# Reshaping a nanobody against a bacterial MarR family protein

The target, a bacterial MarR family protein: MPTEIRIKRIYEEPDSDDGHRVLVDRLWPRGMSKAVAQVDLWLKEFAPSTELRKWFHADSTDYEEFVNRYQRELEAHRSEIEQTVAAMTQPTITLVTAVKNPQRSHVPVLKQFLINLILAD

The starting nanobody: EVQLVESGGGLVKPGGSLRLSCAASGFTSSNPPSAWFRQAPGKEREFVSKIETEENIYYADSVKGRFTISRDNAKNSLYLQMNSLRAEDTAVYYCARADDDGITVRFIWGQGTLVTVSS

Structure prediction before any mutation:
């Protein structure tokens, strides 16, 4: 089980202490080569669905409803997420994203889901 | 430095009660998600109870109705009231806390306190 979760923008320099580097965006970051990004795992299926992203982008300012809907999407994949995390052998998981403002994105929701998952099992 | 220290374990007869305490120091967060786990000899560590918020409290089925988790944020302490104890509750009990500074989450565990339920 991991003992640490980090959040980084994918444009920050990779650190040898990052452990498993997990891309949590649905699309590959523009202008970033795979060799430079050093992503160990791309979990695009656990990013918000295309439908949810389109709904939120369509002039929605209701971040709270986005959070609720994304939480339901994550719960539907709980077993897959648990198995993925259990297969990680390094103590640190680093969530990487291209989003400019991670605080108002899907990343805090995924982070909290992982915290609760780790503290439940 | 960040530390969790459990206390209150001991030997108790079946049907008895114990109250475990977990004192936290060095944490900067005000109300982190906190949990109790236990590990019996030869078994894997298992979930006992979790408090995410005062309104979001969870229990494993095996302890529901007998154990009560609570916390005192002013004293930075987590508690587990254990009633109607059974032999299968014998284990080392660990508290755990997620310390989130906004960029990095660290999962902190205590050293454990032994609870023995035996005639």
């Amino acid at each position: 089980m991991p003992t640490e979760i980090r959040i980084k923008r994918i444009y920050e320099e990779p650190d040898s202490d990052d452990g498993h580097r997990v891309l949590v965006d649905r699309l590959w970051p523009r202008g970033m080569s795979k060799a430079v990004a050093q992503v160990d795992l791309w979990l695009k299926e656990f990013a918000p669905s295309t439908e949810l992203r389109k709904w939120f982008h369509a002039d929605s300012t209701d971040y709270e409803e986005f959070v609720n809907r994304y939480q339901r999407e994550l719960e539907a994949h709980r077993s897959e997420i648990e198995q993925t995390v259990a297969a990680m052998t390094q103590p640190t998981i680093t969530l990487v994203t291209a989003v400019k403002n991670p605080q108002r994105s899907h990343v805090p929701v995924l982070k909290q889901f992982l915290i609760n998952l780790i503290l439940a099992d | 430095e960040v530390q969790l220290v459990e206390s209150g374990g001991g030997l108790v007869k079946p049907g008895g009660s114990l109250r475990l305490s977990c004192a936290a120091s060095g944490f900067t967060s005000s109300n982190p998600p906190s949990a109790w786990f236990r590990q019996a000899p030869g078994k894997e560590r298992e979930f006992v109870s979790k408090i995410e918020t005062e309104e979001n409290i969870y229990y494993a089925d095996s302890v529901k109705g007998r154990f009560t988790i609570s916390r005192d944020n002013a004293k930075n302490s987590l508690y587990l009231q254990m009633n109607s104890l059974r032999a299968e509750d014998t284990a080392v009990y660990y508290c755990a806390r997620a310390d989130d500074d906004g960029i990095t989450v660290r999962f902190i565990w205590g050293q454990g306190t032994l609870v023995t339920v035996s005639s």

The site pairs the target's N-terminal stretch, Thr3 to Ile7, with its C-terminal helix, which presents Lys111, Gln112 and Asn116 beside the hydrophobic Ile115, Ile118 and Leu119. The nanobody's CDR3 runs along the first, backbone to backbone, while all three CDRs and some framework residues meet the second. Numbering is sequential along each chain, not by an antibody scheme.

All structures and outcomes here are computed rather than measured. Each step modifies the working design, the best so far.

## Ala98Met

What happens to binding with Ala98Met? It is predicted to get much weaker. Ala98 only grazes the target's Ile115 and Leu119, and with methionine the nanobody cannot be placed reliably. There may be little room here. Alanine stays.

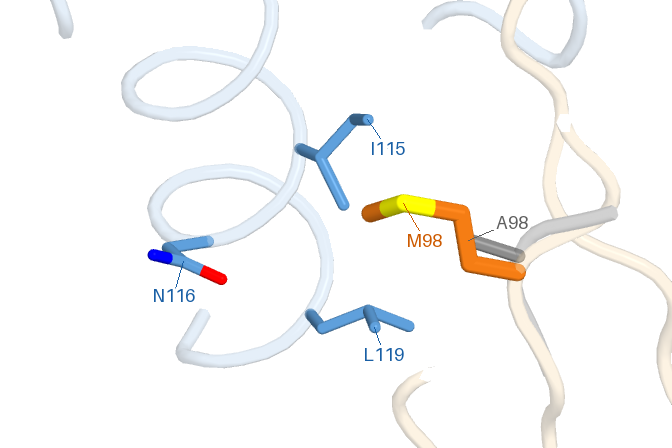
Ala98Met laid onto the earlier pose, with the old side chain gray, the new one orange, and target Ile115, Asn116 and Leu119 blue. Each close-up shows one of several predicted models, with close polar atoms joined by dashes; only those that persist from model to model count as bonds in the text.

## Pro33Thr

Does Pro33Thr sacrifice binding strength? No, predicted strength improves. In CDR1, proline rests against the target's Ile115. Threonine keeps that contact, reaches target Leu119 and hydrogen-bonds to Gln112, while binder Ala98 and Val105 gain packing. With both a methyl and a hydroxyl, threonine seems suited to this partly greasy, partly polar helix. It joins the working design.

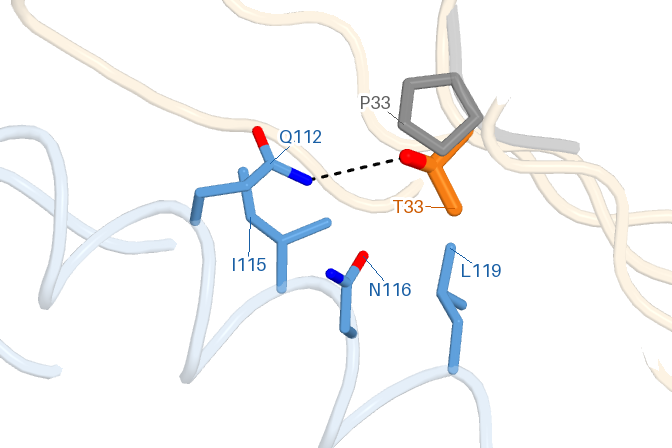
Pro33Thr beside target Gln112, Ile115, Asn116 and Leu119.

## Ser29Tyr/Thr33Ile/Glu52Leu

Is it true that Ser29Tyr/Thr33Ile/Glu52Leu would impair recognition of the target? Yes, modelled recognition suffers. Position 29 makes no lasting contact either way. Ile33 keeps the target's Leu119 but loses Gln112 and Ile115, and Leu52 in CDR2 gives up glutamate's hydrogen bond to target Asn116. Losing polar partners is a plausible cause, though no one substitution can be blamed.

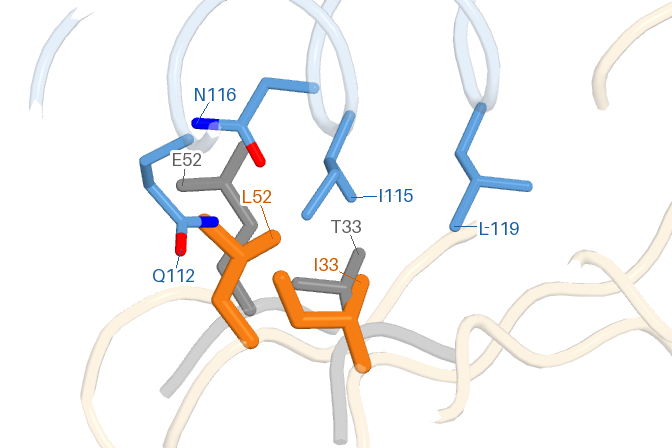
Thr33Ile and Glu52Leu with target Gln112, Ile115, Asn116 and Leu119.

## Asp100Leu/Ile103Leu/Phe107Trp

How does binding respond to Asp100Leu/Ile103Leu/Phe107Trp in CDR3? It is predicted to weaken, and the pose shifts. Leu100 cannot keep aspartate's salt bridge to target Lys111, and the backbone at 103 pairs with target Ile5 instead of Ile7. Where Phe107 touches the target's Thr3, Ile5, Ile115, Ile118 and Leu119, the larger tryptophan retains only Leu119.

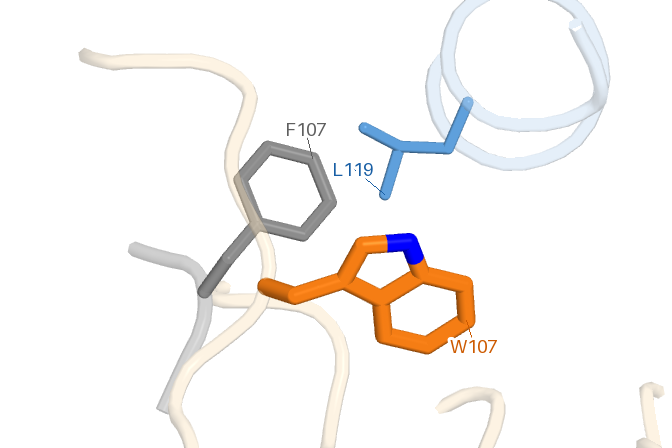
Phe107Trp near target Leu119, with the old binder laid onto the new pose.

## Phe107His

Does Phe107His cost binding strength? Yes, the predicted loss is large, and no dependable pose emerges. Phenylalanine bridges the target's strand and helix, and the smaller, more polar histidine probably fits that hydrophobic seam poorly.

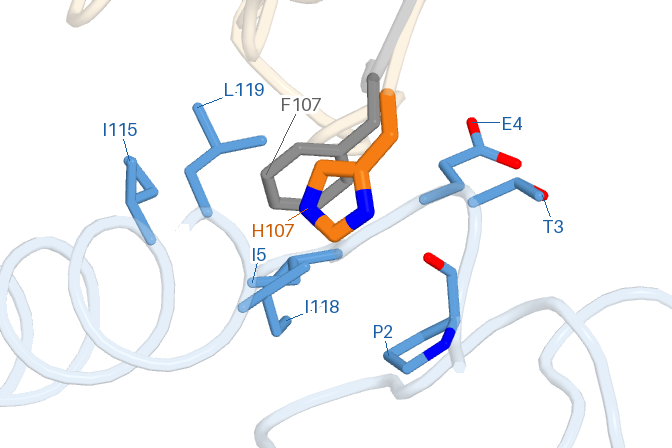
Phe107His laid onto the earlier pose among target Pro2, Thr3, Glu4, Ile5, Ile115, Ile118 and Leu119.

## Lys50Tyr

Would Lys50Tyr impair recognition? No, recognition is expected to improve. This CDR2 lysine hydrogen-bonds to the backbone of target Asn116 and leans on Leu119. Tyrosine instead lies against the target's Asn116 and Ala120, while binder Ala35 picks up target Leu119. The new packing may outweigh the lost bond. Tyr50 is carried forward.

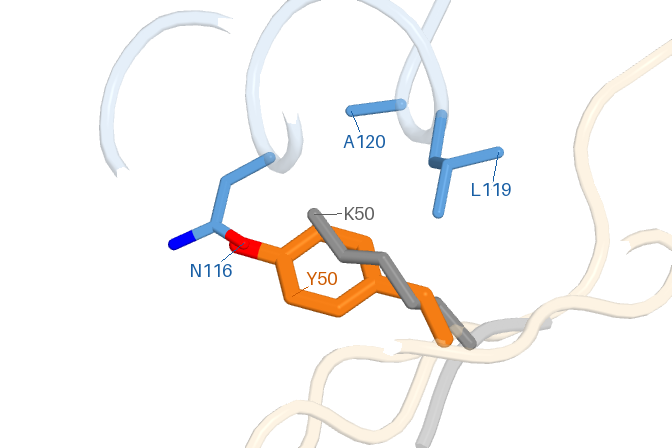
Lys50Tyr with target Asn116, Leu119 and Ala120.

## Thr33Ile/Tyr50Lys/Phe107Ile

What if we go with Thr33Ile/Tyr50Lys/Phe107Ile? Computed binding gets weaker. Ile33 again loses the target's Gln112 and Ile115, and Lys50 undoes the previous substitution. Ile107 still touches the helix and keeps its backbone bond to target Thr3, but no longer packs against Thr3 or Ile5. Any of these could contribute.

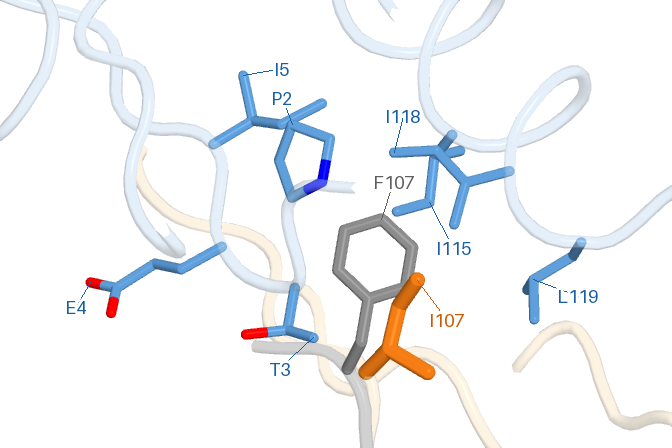
Phe107Ile among target Pro2, Thr3, Glu4, Ile5, Ile115, Ile118 and Leu119.

## Glu52Ile

Does Glu52Ile sacrifice strength? Yes, predicted strength falls. Glutamate touches the target's Gln112 and hydrogen-bonds to its Asn116. Isoleucine merely rests against that asparagine, which suggests the amide is better served by a polar partner.

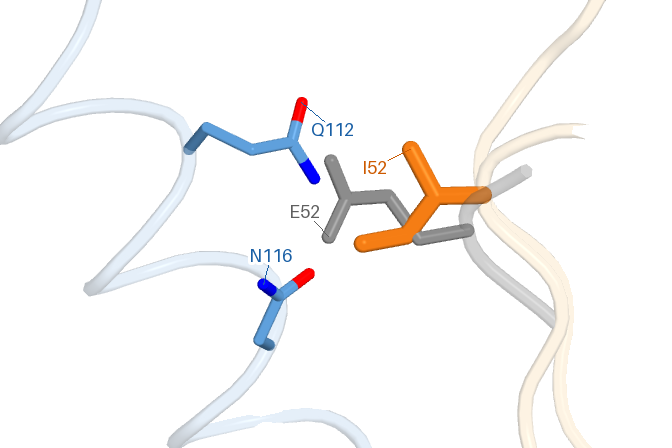
Glu52Ile beside target Gln112 and Asn116.

## Phe107Thr

Is it true that Phe107Thr would harm recognition? Yes, severely, in the prediction. The nanobody adopts a different pose, with Thr107 touching target Trp28 and bonding to its backbone. Threonine is probably too small and polar to anchor CDR3 between strand and helix.

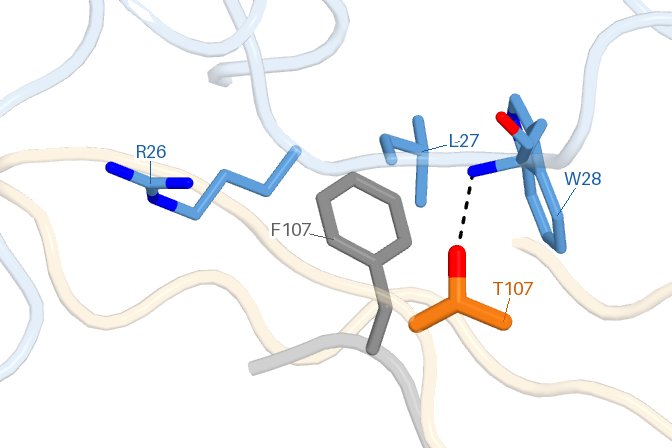
Phe107Thr with target Arg26, Leu27 and Trp28, the old binder laid onto the new pose.

## Thr104Asp

What does Thr104Asp do to binding? It is predicted to weaken it. This CDR3 threonine lies against target Glu4, so aspartate brings two negative charges together. It gains contact with the target's Arg6 and a bond to the Ile7 backbone, but binder Ile103 loses its own backbone bond there. Repulsion and disturbed pairing likely outweigh the gains.

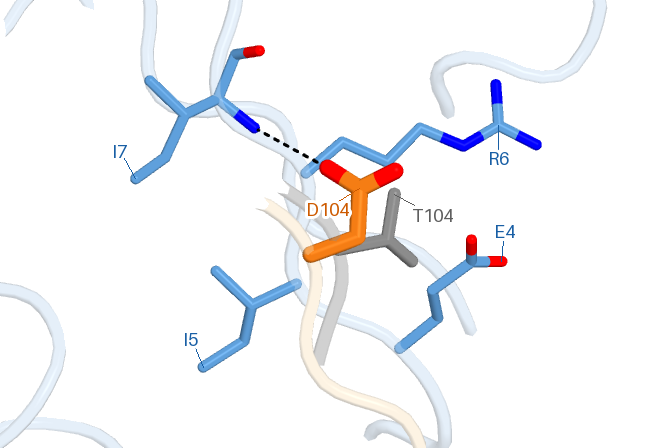
Thr104Asp alongside target Glu4, Ile5, Arg6 and Ile7.

## Ala98Ile/Ile103Trp/Thr104Asn

Does Ala98Ile/Ile103Trp/Thr104Asn give up strength? Yes, modelled strength drops sharply. Trp103 adds packing against the target's Ile7, Pro102 and Gln103, but Asn104 only brushes the strand. Position 98 trades target Ile115 for Leu119, and binder Thr33 loses its hold on the helix. Crowding at 98 would fit the methionine result, though this step does not isolate it.

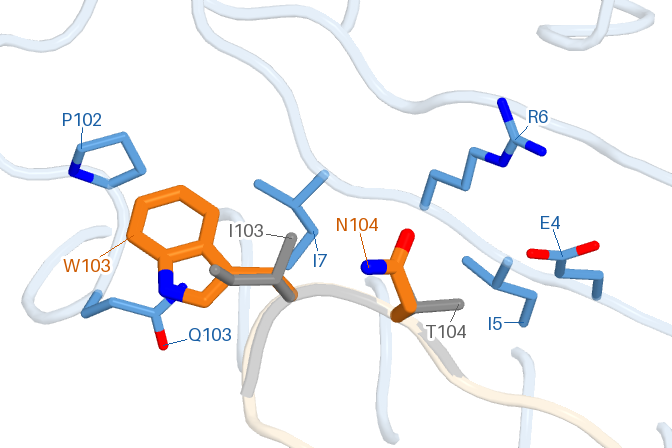
Ile103Trp and Thr104Asn with target Glu4, Ile5, Arg6, Ile7, Pro102 and Gln103.

## Pro32Gly/Tyr50Lys/Val105Ala

Would Pro32Gly/Tyr50Lys/Val105Ala impair recognition? No, predicted recognition improves. Position 32 has no steady contact before or after, and Lys50 regains its bond to the backbone of target Asn116. Ala105 sheds valine's packing against target Ile5 and Lys111 but keeps the backbone pairing and the Ile115 contact.

Nearby, binder Thr33 loses target Ile115 but gains a hydrogen bond to Asn116, and binder Gly102 gains one to target Lys111. A flexible glycine and a smaller alanine may let the loops settle differently, but the credit belongs to the set. All three enter the working design.

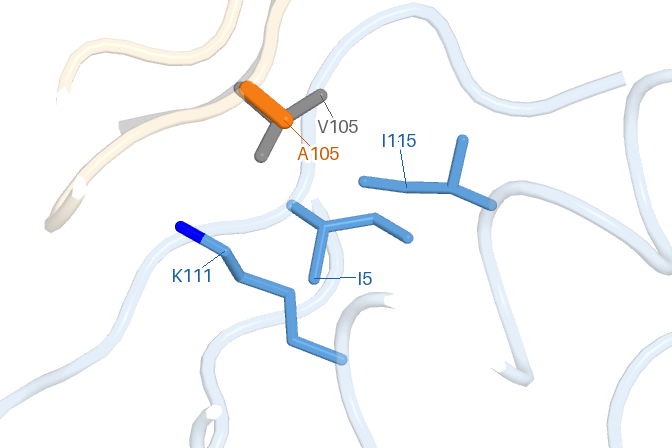
Val105Ala with target Ile5, Lys111 and Ile115.

## Ile103Thr

What happens with Ile103Thr? Very little: predicted binding is roughly unchanged. Both residues bond to the target's Ile7 and Lys111 through their backbone, which probably explains the tolerance. The working design keeps isoleucine.

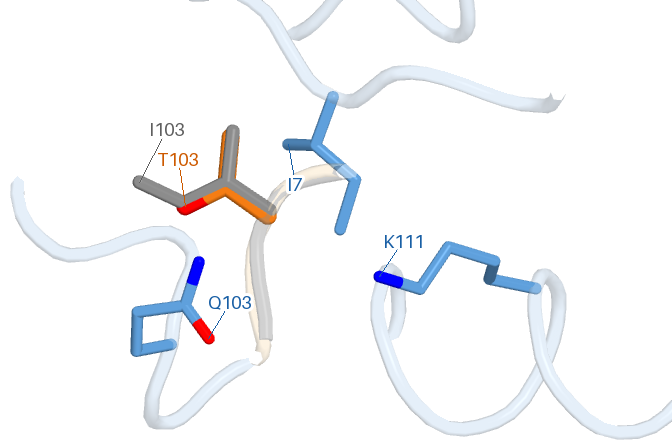
Ile103Thr near target Ile7, Gln103 and Lys111.

## Arg97Val/Ala105Asn/Arg106Ile

Does Arg97Val/Ala105Asn/Arg106Ile sacrifice strength? Yes, a great deal by prediction, leaving no trustworthy pose. In the working design's CDR3, Arg97 skims target Leu119, Ala105 sits against target Ile115, and Arg106 forms a salt bridge with target Glu4. Removing that charge or pushing an amide against a hydrophobic surface could hurt, but the effects cannot be separated.

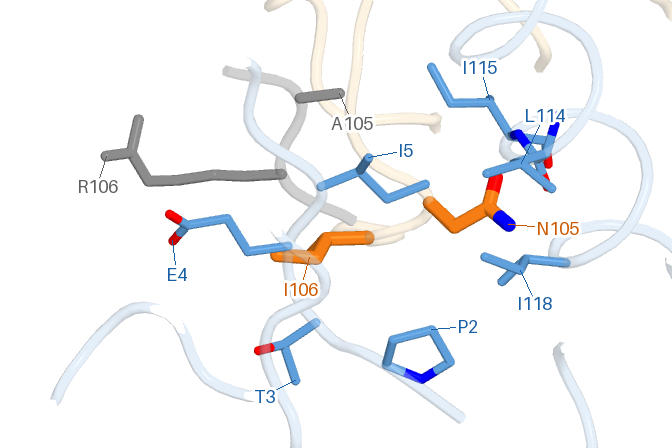
Ala105Asn and Arg106Ile laid onto the earlier pose, with target Pro2, Thr3, Glu4, Ile5, Leu114, Ile115 and Ile118.

## Lys50Val

Is it true that Lys50Val would impair recognition? No, computed recognition holds steady. Valine loses the bond to target Asn116 but still touches Leu119. Binder Thr33, Ala35 and Glu52 gain packing along the helix, which may compensate. Lysine stays.

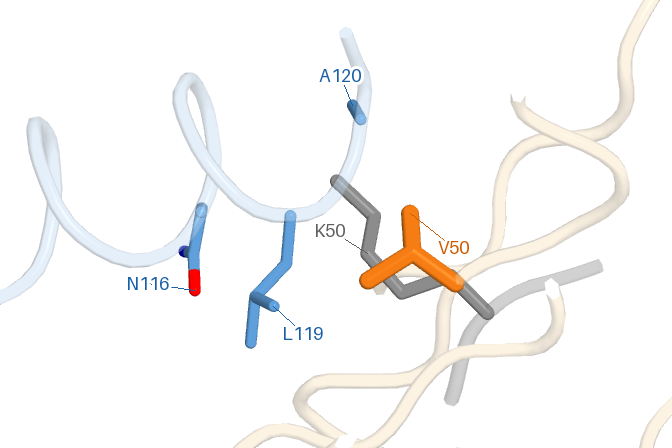
Lys50Val with target Asn116, Leu119 and Ala120.

## Glu52Asp

How does binding fare with Glu52Asp? It is expected to weaken. Aspartate keeps the charge but is one carbon shorter, and the hydrogen bond to target Asn116 fades to a glancing contact. Binder Lys50 also loses target Leu119. Reach appears to matter here.

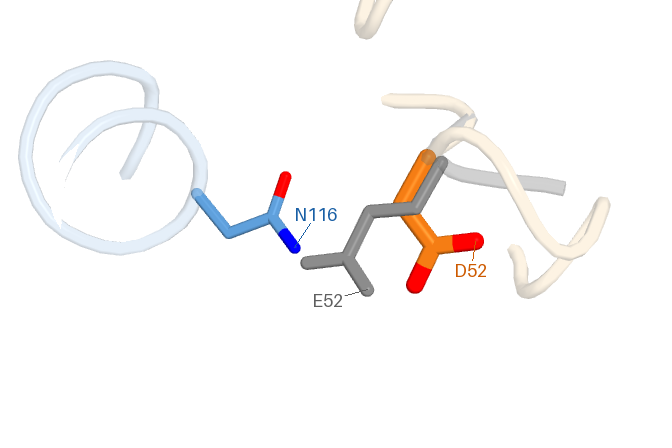
Glu52Asp beside target Asn116.

## Thr33Val

Does Thr33Val cost strength? Yes, predicted strength declines. Valine has nearly threonine's shape and packs against the target's Ile115 and Leu119, but cannot hydrogen-bond to its Gln112 or Asn116. That points to the hydroxyl as threonine's advantage, and Thr33 stays.

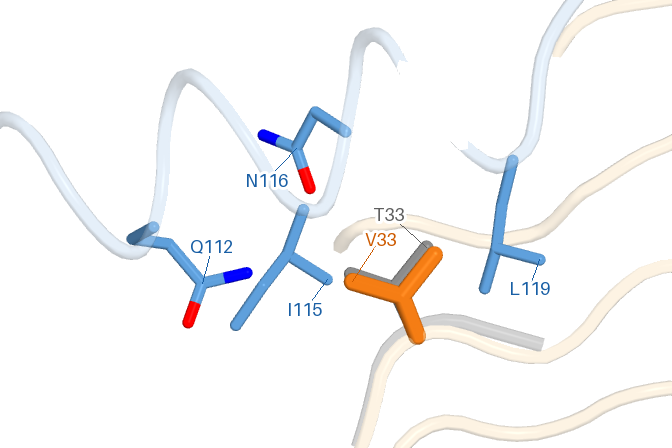
Thr33Val with target Gln112, Ile115, Asn116 and Leu119.

## What this target wants

The best design overall carries Pro32Gly/Pro33Thr/Val105Ala, with position 50 back at its original lysine. It has a confidently modelled interface and is predicted to bind far better than the start.

Its sequence: EVQLVESGGGLVKPGGSLRLSCAASGFTSSNGTSAWFRQAPGKEREFVSKIETEENIYYADSVKGRFTISRDNAKNSLYLQMNSLRAEDTAVYYCARADDDGITARFIWGQGTLVTVSS

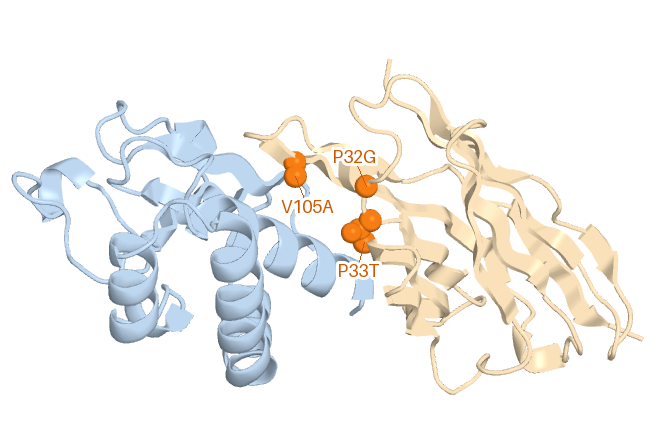
The final complex, with the target pale blue, the binder pale orange and side chains that differ from the start as orange spheres.

The predictions favor a CDR3 whose backbone at 103, 105 and 107 pairs with the target's Ile7, Ile5 and Thr3, with Phe107 spanning the hydrophobic seam between strand and helix. Binder Asp100 and Arg106 supply salt bridges to target Lys111 and Glu4, though neither is tested alone.

Along the helix, they favor a small hydroxyl-bearing side chain at binder position 33 and glutamate's reach at 52, while framework Phe37 and Phe47 cover target Leu119 and Ala120. Binder position 50 accepts lysine, tyrosine or valine, 103 tolerates threonine, and alanine serves well at 98 and 105.

They argue against bulk at 98, a negative charge at 104, losing the hydrogen bonds at 33 or 52, and replacing Phe107, especially with something smaller and polar.